# Mutating a minibinder against a membrane-anchored ubiquitin-fold protein

The target is a membrane-anchored ubiquitin-fold protein from Pentapetalae.

Target sequence: MAEVDDQLEIKFRLNDGSDIGPKAFPDATTVAALKETVISQWPREKENGPRTVKEVKLISAGKVLDNNKTVKDYRSPVSTLVDAVTTMHVIIQPLLTEKEKKPKDGDPKMNKCVCSIM

Starting binder sequence: SNGGLSAEELDELYFRVYQIIIEGLNKGYSKREILRAIRRALRNYSPAIRRRMMRWADRIIDKEN

Here is the predicted structure of the unmutated complex.
Amino acid sequence: MAEVDDQLEIKFRLNDGSDIGPKAFPDATTVAALKETVISQWPREKENGPRTVKEVKLISAGKVLDNNKTVKDYRSPVSTLVDAVTTMHVIIQPLLTEKEKKPKDGDPKMNKCVCSIM
Amino acid sequence: SNGGLSAEELDELYFRVYQIIIEGLNKGYSKREILRAIRRALRNYSPAIRRRMMRWADRIIDKEN
């Protein structure tokens, strides 16, 4: 019988360039469980950590990970042979404060946001 | 192919484009405005990379919206 304990080492890269992990996760681990790990292991010295899974987005290799899928669903066959650590980027989207910020004075363009990101 | 980007560089570019999408949606910008900003940010990348990121961004904005 095929073994179900295959594992992937994952590190979670935060927006300031720091990492949580790496930590090994079984293939059956759900994306929601990965997000719970990010929440529970959020560095104490940082403020405004996520409190719920809804506030956490994980992105890796051009895929935004869905809560109800598993590590196995996103793992490539080639990565099981050669990679030791998979990086997942973390974006925190607090639902209460940032959704209600709208441009007020007709400052019109996203170019300011893009400059800070790019 | 990857248009001259390593796998890590491509992964980082996906991350940065995703950040633009999320910041734009959080600030109330339209899909059109977000895509325009992404297109401008990608102007120095190869045509293949620009097409790839724009198609991807289009899908992601619809999913997140």
């Amino acid at each position: 019988m095929a073994e179900v304990d295959d594992q992937l080492e994952i590190k979670f890269r935060l927006n300031d360039g720091s990492d949580i992990g790496p930590k090994a996760f079984p293939d059956a681990t759900t994306v929601a469980a990965l997000k719970e790990t990010v929440i529970s292991q959020w560095p104490r010295e940082k403020e405004n950590g996520p409190r719920t899974v809804k506030e956490v987005k994980l992105i890796s290799a051009g895929k935004v990970l869905d809560n109800n899928k598993t590590v196995k669903d996103y793992r490539s066959p080639v990565s099981t042979l050669v990679d030791a650590v998979t990086t997942m980027h973390v974006i925190i989207q607090p639902l209460l404060t940032e959704k209600e910020k709208k441009p007020k004075d007709g400052d019109p363009k996203m170019n300011k946001c893009v400059c800070s990101i790019m | 192919s990857n248009g001259g980007l390593s796998a890590e560089e491509l992964d980082e570019l996906y991350f940065r484009v995703y950040q633009i999408i999320i910041e734009g949606l959080n600030k109330g910008y339209s899909k059109r405005e977000i895509l325009r900003a992404i297109r401008r940010a990608l102007r120095n990348y190869s045509p293949a990379i620009r097409r790839r990121m724009m198609r991807w961004a289009d899908r992601i904005i619809d999913k997140e919206n």

All structures and binding effects described here come from computational prediction, and none has been measured.

1. Glu23Met, in the binder's first helix, is predicted to be beneficial relative to the starting design. The glutamate lies against target Ile117. Methionine keeps that contact and also reaches target Met110 and Cys113, while binder Tyr29 loses its packing and backbone hydrogen bond with target Lys109. An uncharged side chain probably suits this largely nonpolar stretch better than a carboxylate, which is costly to shield from water. This design becomes the reference, the best so far and the base for further mutations.

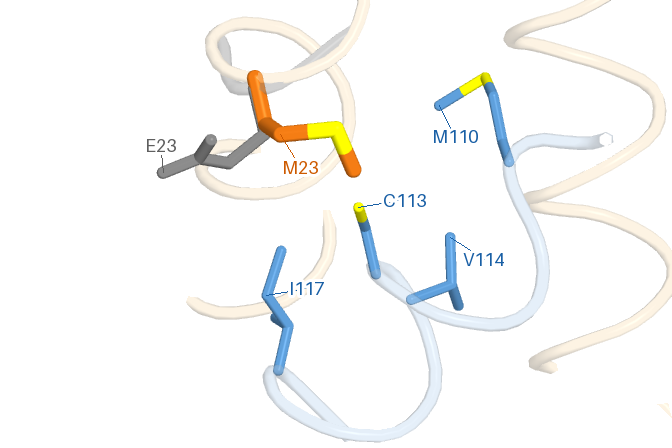
Glu23Met, with the old side chain in gray, the new one in orange, and target Met110, Cys113, Val114 and Ile117 in blue. Throughout, dashed lines are the polar contacts of just the one model drawn; some don't hold up in repeat predictions, and the text doesn't count them.

2. Tyr29Glu, in the loop after the binder's first helix, scores far below the reference. Tyrosine rests on target Pro103 and Met110, whereas glutamate finds no lasting partner. The binder shifts, separating its Arg16 and Gln19 side chains from target Ile117 and its Ile20 from target Val114. In this design the ring may help hold the binder in place, so that replacing it disturbs the first helix too. Tyr29 stays.

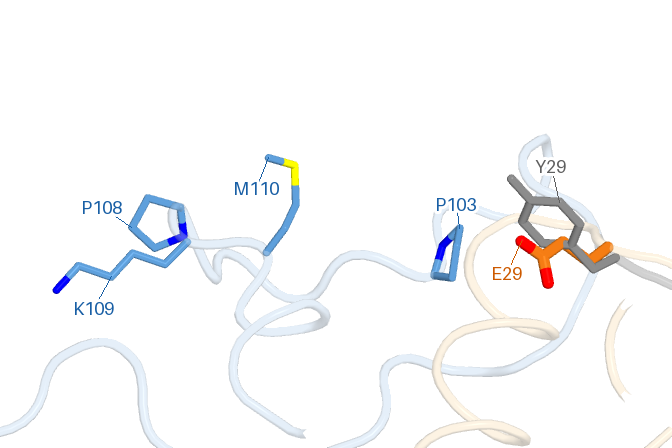
Tyr29Glu beside target Pro103, Pro108, Lys109 and Met110.

3. Tyr18Met, in the first helix, is computed to be unfavorable. The tyrosine covers target Lys57, Ile59, Val64 and Ile91, and methionine retains all but Val64. Binder Ile22 gains contact with target Lys57, and binder Asn26 trades its hydrogen bond to target Gln93 for a backbone-to-backbone bond with target Glu100. A broad, rigid ring probably covers this part of the target's sheet better than a slender, flexible chain. The reference is unchanged.

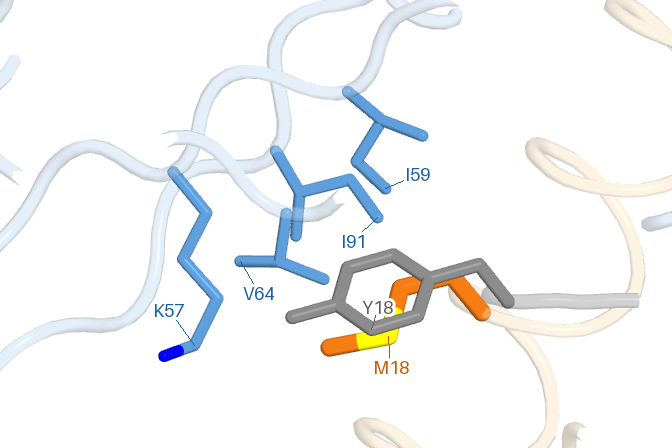
Tyr18Met with target Lys57, Ile59, Val64 and Ile91.

4. Tyr14Thr, one turn earlier in the same helix, is predicted to be strongly deleterious. Tyrosine lies over target Ala61 and Gly62, small loop residues that let a flat ring approach the backbone. With threonine, the binder cannot be placed reliably, so there are no new contacts to interpret. The short, branched side chain may fail to reach the loop, and it is also a poor helix former. The mutation is dropped.

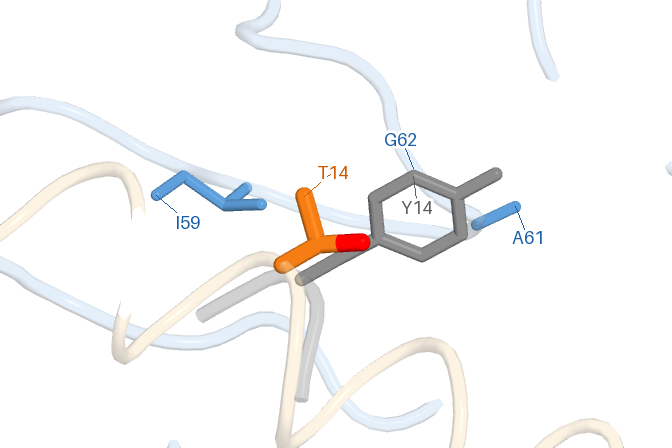
Tyr14Thr with target Ile59, Ala61 and Gly62.

5. With Arg16Ile in the first helix, the design scores below the reference. Arginine contacts target Ile117, while isoleucine meets target Met118 instead. Binder Met23 picks up target Val114, but binder Ile20 loses target Ile117 and Met118. The added hydrophobic residue seems to rearrange the packing at its neighbor's expense, and Arg16 is retained.

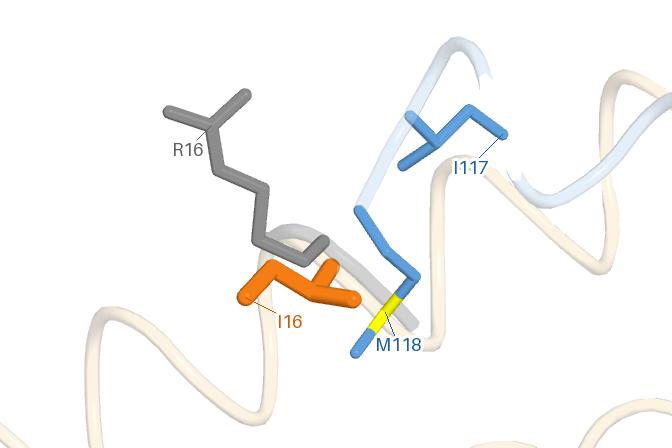
Arg16Ile near target Ile117 and Met118.

6. Ile60Arg, in the third helix, is computed to be favorable. Isoleucine only grazes target Val64, whereas arginine packs against it. Binder Phe15 also gains target Ile59 and binder Ile22 gains target Ile91, although binder Tyr14 loses target Ala61. No salt bridge appears, so the benefit in this design may come from the reach of arginine's aliphatic stem and a closer seating of the first helix. The new reference carries Met23 and Arg60.

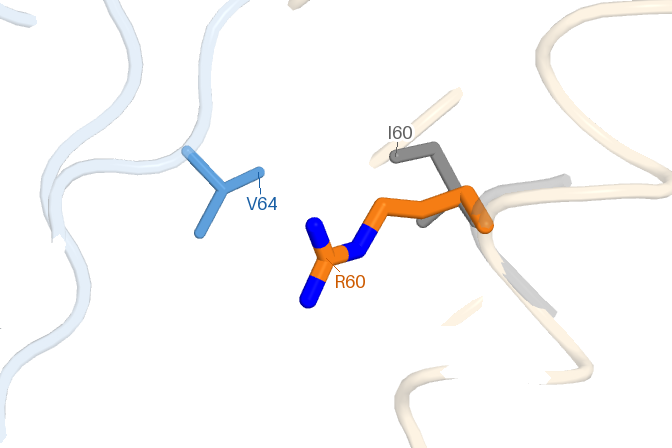
Ile60Arg next to target Val64.

7. Gly28Ala, in the loop after the first helix, is predicted to be neutral. Glycine sits at the fringe of target Lys102, and alanine only brushes target Lys102 and Pro103. The loop apparently has room for a methyl group but gains no real packing from it. The reference keeps glycine.

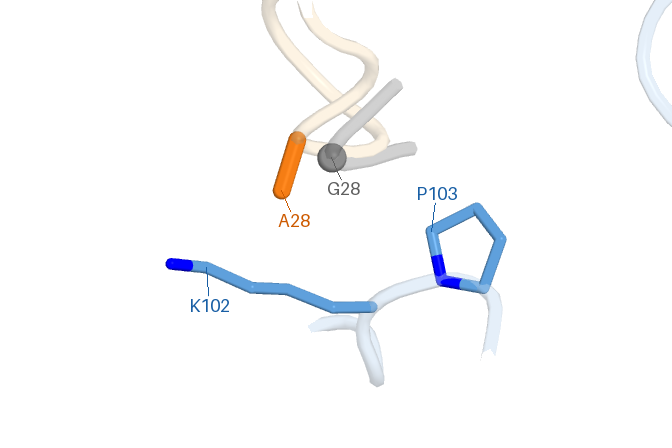
Gly28Ala near target Lys102 and Pro103.

8. The loop mutation Tyr29Leu is predicted to be deleterious. Leucine does not maintain the ring's contacts with target Pro103 and Met110. Binder Arg16 also loses its hydrogen bond to the backbone of target Ile117 and its packing with target Ile117 and Met118. Hydrophobicity alone does not appear to replace the tyrosine's reach in this reference, and the mutation is set aside.

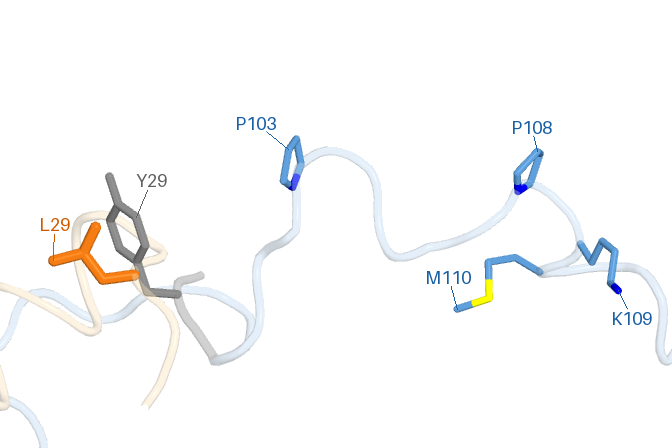
Tyr29Leu with target Pro103, Pro108, Lys109 and Met110.

9. Ile34Val, in the second helix, scores level with the reference. Both side chains contact target Met110, which suggests that isoleucine's extra carbon contributes little. Ile34 remains.

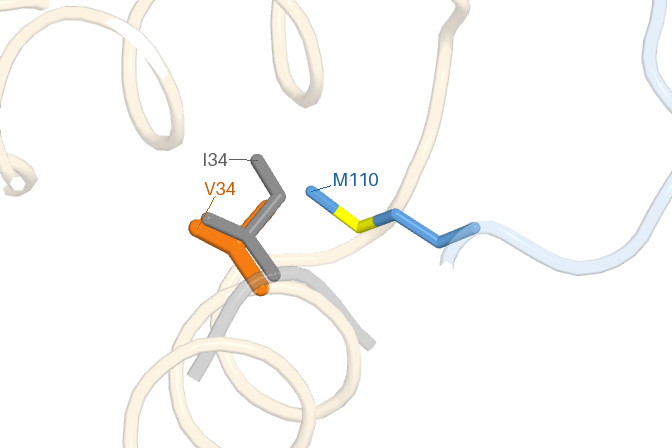
Ile34Val beside target Met110.

10. For Leu25Phe, near the end of the first helix, the predicted effect is neutral. Leucine makes only glancing contact with target Lys99, and phenylalanine has no persistent contact. Binder Tyr29 gains a hydrogen bond to the backbone of target Met110, without evident benefit. Position 25 seems too peripheral to make use of a larger side chain, and the reference stands.

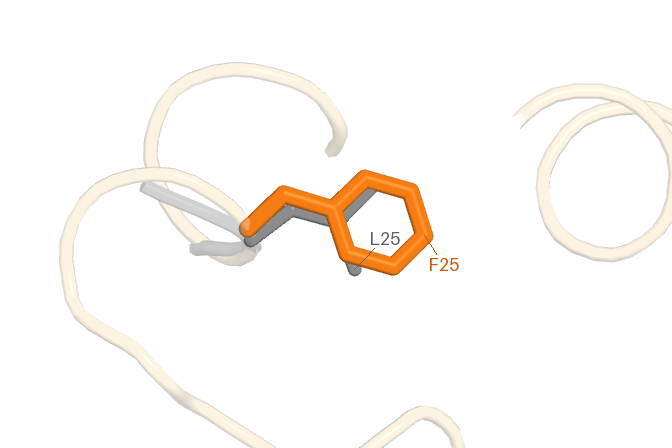
Leu25Phe, with no target residue near enough to be drawn.

11. Together, Ile20Phe in the first helix and Tyr29Ile in the loop are computed to be unfavorable. Phenylalanine keeps isoleucine's contacts with target Val114 and Ile117, and exchanges target Met118 for Met110 and Cys113. Binder Ile29 holds target Met110 but not Pro103. Binder Arg16 loses target Met118 and its hydrogen bond to the Ile117 backbone, and binder Gln19 parts from target Ile117. These losses may outweigh the new packing, but the cost cannot be assigned to either mutation. Neither is kept.

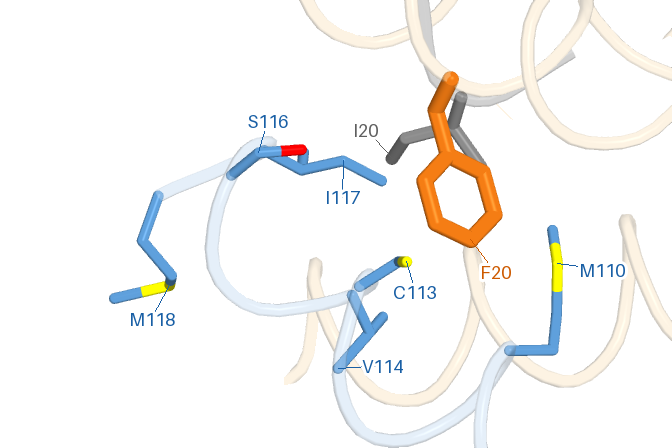
Ile20Phe among target Met110, Cys113, Val114, Ser116, Ile117 and Met118.

12. Met23Lys, combined with the reversion Arg60Ile, scores far below the reference. Lysine retains target Ile117 but gives up Cys113, and Ile60 again scarcely reaches target Val64. Binder Phe15 loses target Ile59 and binder Ile22 loses target Gln93, while binder Tyr29 gains target Lys109. The pair removes both earlier beneficial mutations and returns a charge to the nonpolar surroundings of position 23. Each change could contribute, and both are discarded.

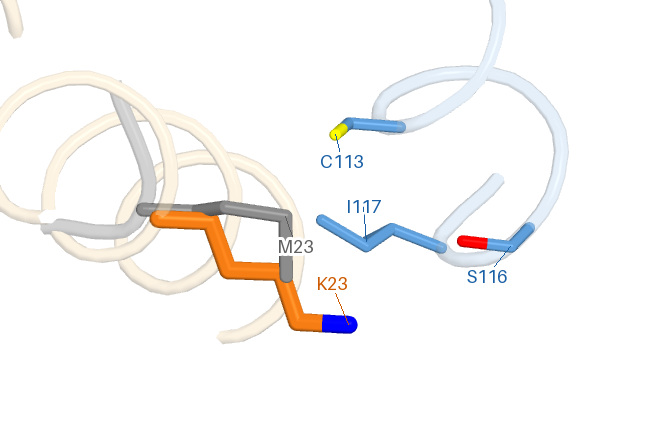
Met23Lys with target Cys113, Ser116 and Ile117.

13. Met23Gln and Leu25Ile, both in the first helix, are jointly predicted to be neutral. Glutamine touches target Ile117 but lacks methionine's contact with Cys113, and Ile25 loses leucine's faint contact with target Lys99. Unless the mutations offset each other, the Cys113 contact is dispensable, and being uncharged may matter more at position 23 than being strongly hydrophobic. The reference keeps Met23 and Leu25.

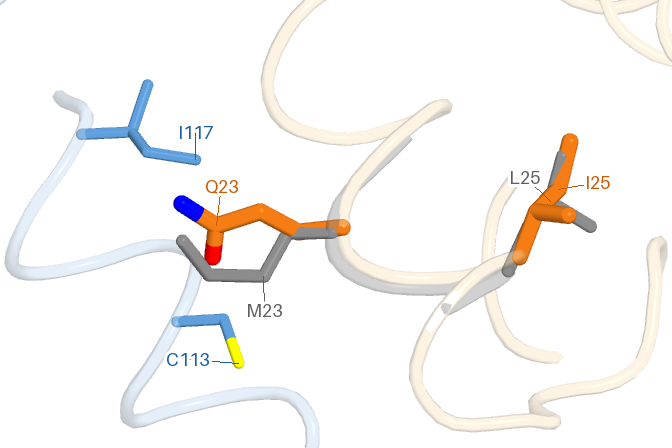
Met23Gln and Leu25Ile, shown with target Cys113 and Ile117.

14. Glu12Tyr and Gln19Tyr, in the first helix, together score above the reference. Position 12 stays marginal: glutamate skims target His89, and tyrosine skims His89 and Ile117. At position 19, glutamine lies against target Ile91 and Ile117, while tyrosine keeps Ile91 and both packs against and hydrogen-bonds to target Asn15. Binder Asp11 gains packing with target Ala61, whereas binder Met23, Ala41 and Trp56 lose packing with target Cys113, Met118 and Gly62, respectively. Tyrosine's ring and hydroxyl plausibly suit the mixed surface of Ile91 and Asn15, but neither mutation is tested alone, so the credit belongs to the pair. Both join the reference.

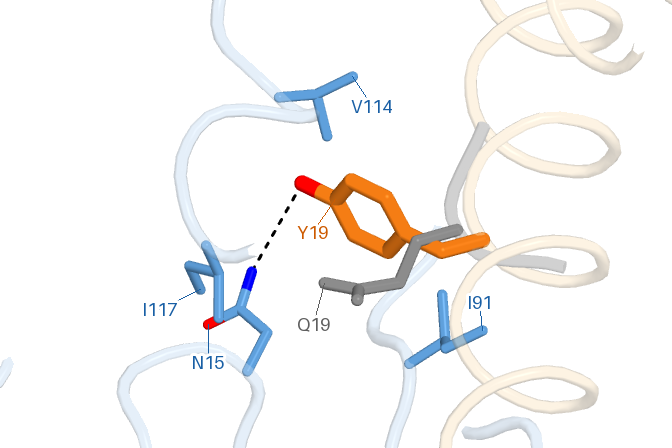
Gln19Tyr with target Asn15, Ile91, Val114 and Ile117.

15. Tyr29Leu, repeated on this new reference, is predicted to be neutral. The tyrosine now rests on target Lys102 and Met110, and leucine holds neither. The binder shifts, its Arg16 leaving target Met118 and its Ala37 leaving target Met110. The same mutation is unfavorable in design 8, so the addition of Tyr12 and Tyr19 may have made the binder less dependent on this loop. Leucine is not adopted.

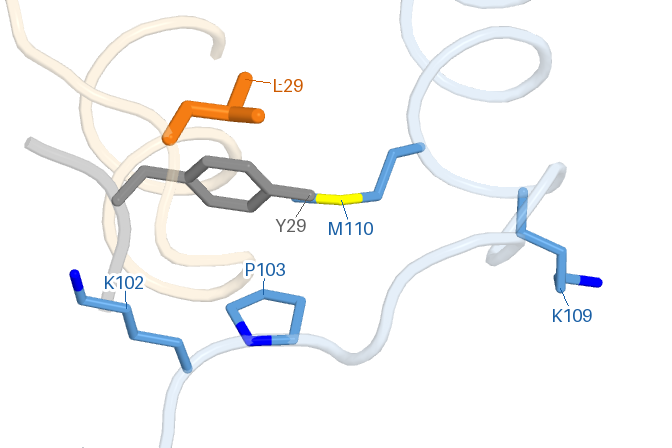
Tyr29Leu with target Lys102, Pro103, Lys109 and Met110.

16. Tyr29Trp scores about the same as the reference. Despite its larger ring system, tryptophan does not take over the contacts with target Lys102 and Met110. The binder again moves, and its Arg16 and Ala37 lose target Met118 and Met110, respectively. The resemblance to leucine suggests that these contacts now count for little. Tyr29 is retained.

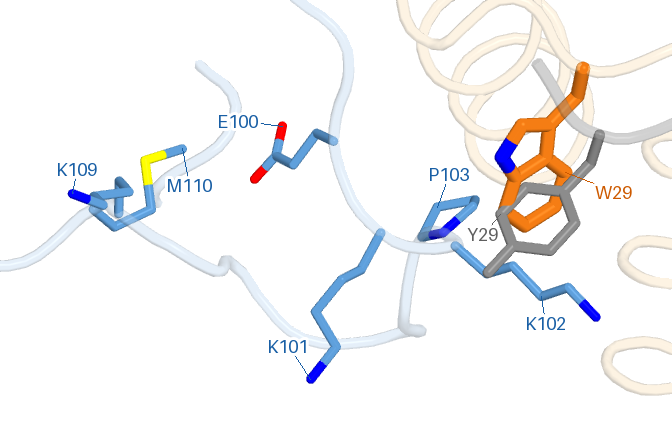
Tyr29Trp near target Glu100, Lys101, Lys102, Pro103, Lys109 and Met110.

17. Gly24Met, in the first helix, is computed to be neither favorable nor unfavorable. Methionine turns glycine's marginal approach to target Met110 into packing, but the binder shifts and its Ala37 loses that same residue. One contact appears simply to replace another, so the reference is unchanged.

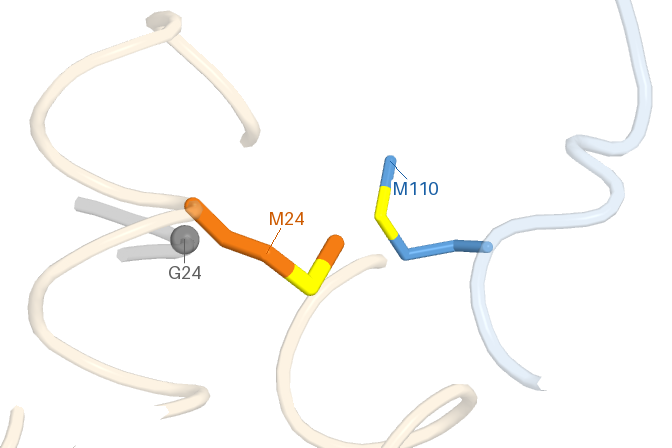
Gly24Met beside target Met110.

18. Phe15Tyr, in the middle of the first helix, is predicted to be neutral. Either ring sits on target Ile59, His89 and Ile91, and the hydroxyl adds no hydrogen bond to the target. The shared aromatic ring is probably what matters on this part of the sheet. Phe15 stays.

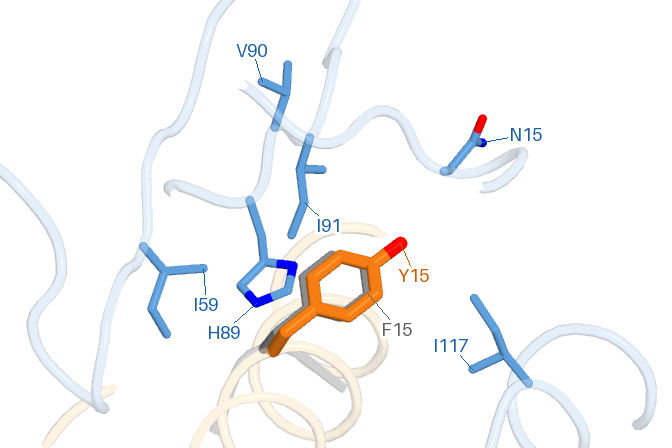
Phe15Tyr with target Asn15, Ile59, His89, Val90, Ile91 and Ile117.

19. With Tyr29Asp in the loop and Arg60Val in the third helix, the design scores on a par with the reference. Aspartate gives up target Lys102 and Met110, and valine gives up target Val64. The binder shifts, and its Phe15, Ala37 and Trp56 lose target Ile59, Met110 and Val64, respectively. A new salt bridge between binder Lys63 and target Asp66 may compensate, though the contacts do not fully explain why these losses are tolerated. Neither mutation is carried forward.

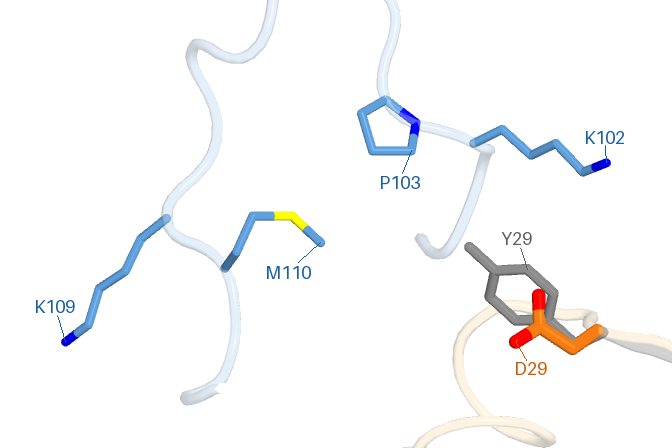
Tyr29Asp with target Lys102, Pro103, Lys109 and Met110.

The best design overall is design 14, which carries Glu12Tyr, Gln19Tyr, Glu23Met and Ile60Arg. It scores far above the starting design, and its interface is predicted with confidence.

Final binder sequence: SNGGLSAEELDYLYFRVYYIIIMGLNKGYSKREILRAIRRALRNYSPAIRRRMMRWADRRIDKEN

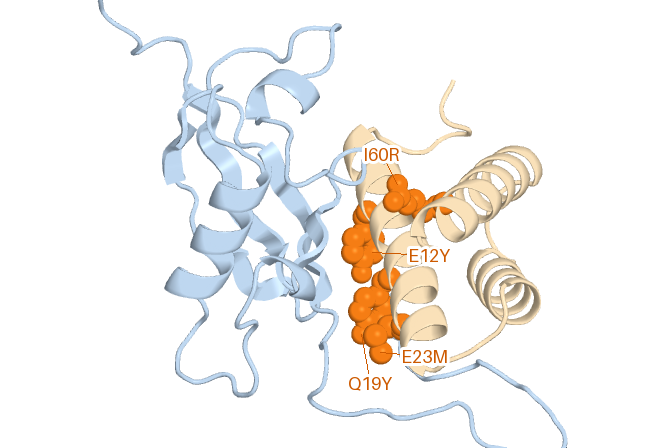
The whole final complex, with the target in pale blue, the binder in pale orange, and side chains that differ from the start as orange spheres.

Against this target, the predictions favor a helix that lays aromatic side chains across the sheet and its neighboring loops. Binder Tyr14 covers target Gly62, and binder Tyr18 spans target Lys57, Ile59, Val64 and Ile91. Binder position 15 accepts phenylalanine or tyrosine against target Ile59, His89 and Ile91. Binder Tyr19, favored together with Tyr12, combines packing on target Ile91 with a hydrogen bond to target Asn15.

Other modelled contacts surround this core, though no mutation tests them. Binder Asp11 hydrogen-bonds to target His89 and the Ala61 backbone, and binder Ile22 lies against target Ile91 and Gln93. From the third helix, binder Trp56 covers target Ile59 and Val64 and hydrogen-bonds to the Gly62 backbone, while binder Glu64 forms a salt bridge with target Lys57.

Farther out, the predictions lean toward an uncharged residue, such as methionine or glutamine, at binder position 23. They prefer arginine to isoleucine at position 16, near target Ile117 and Met118, and at position 60, beside target Val64. The value of binder Tyr29, and perhaps of Arg60, depends on the rest of the design: with Tyr12 and Tyr19 present, both can be replaced together at no clear predicted cost. Added bulk at binder positions 24, 25 and 28 brings no computed gain. The predictions chiefly argue against giving up the rings at positions 14 and 18 and, less certainly, against placing a charge at position 23.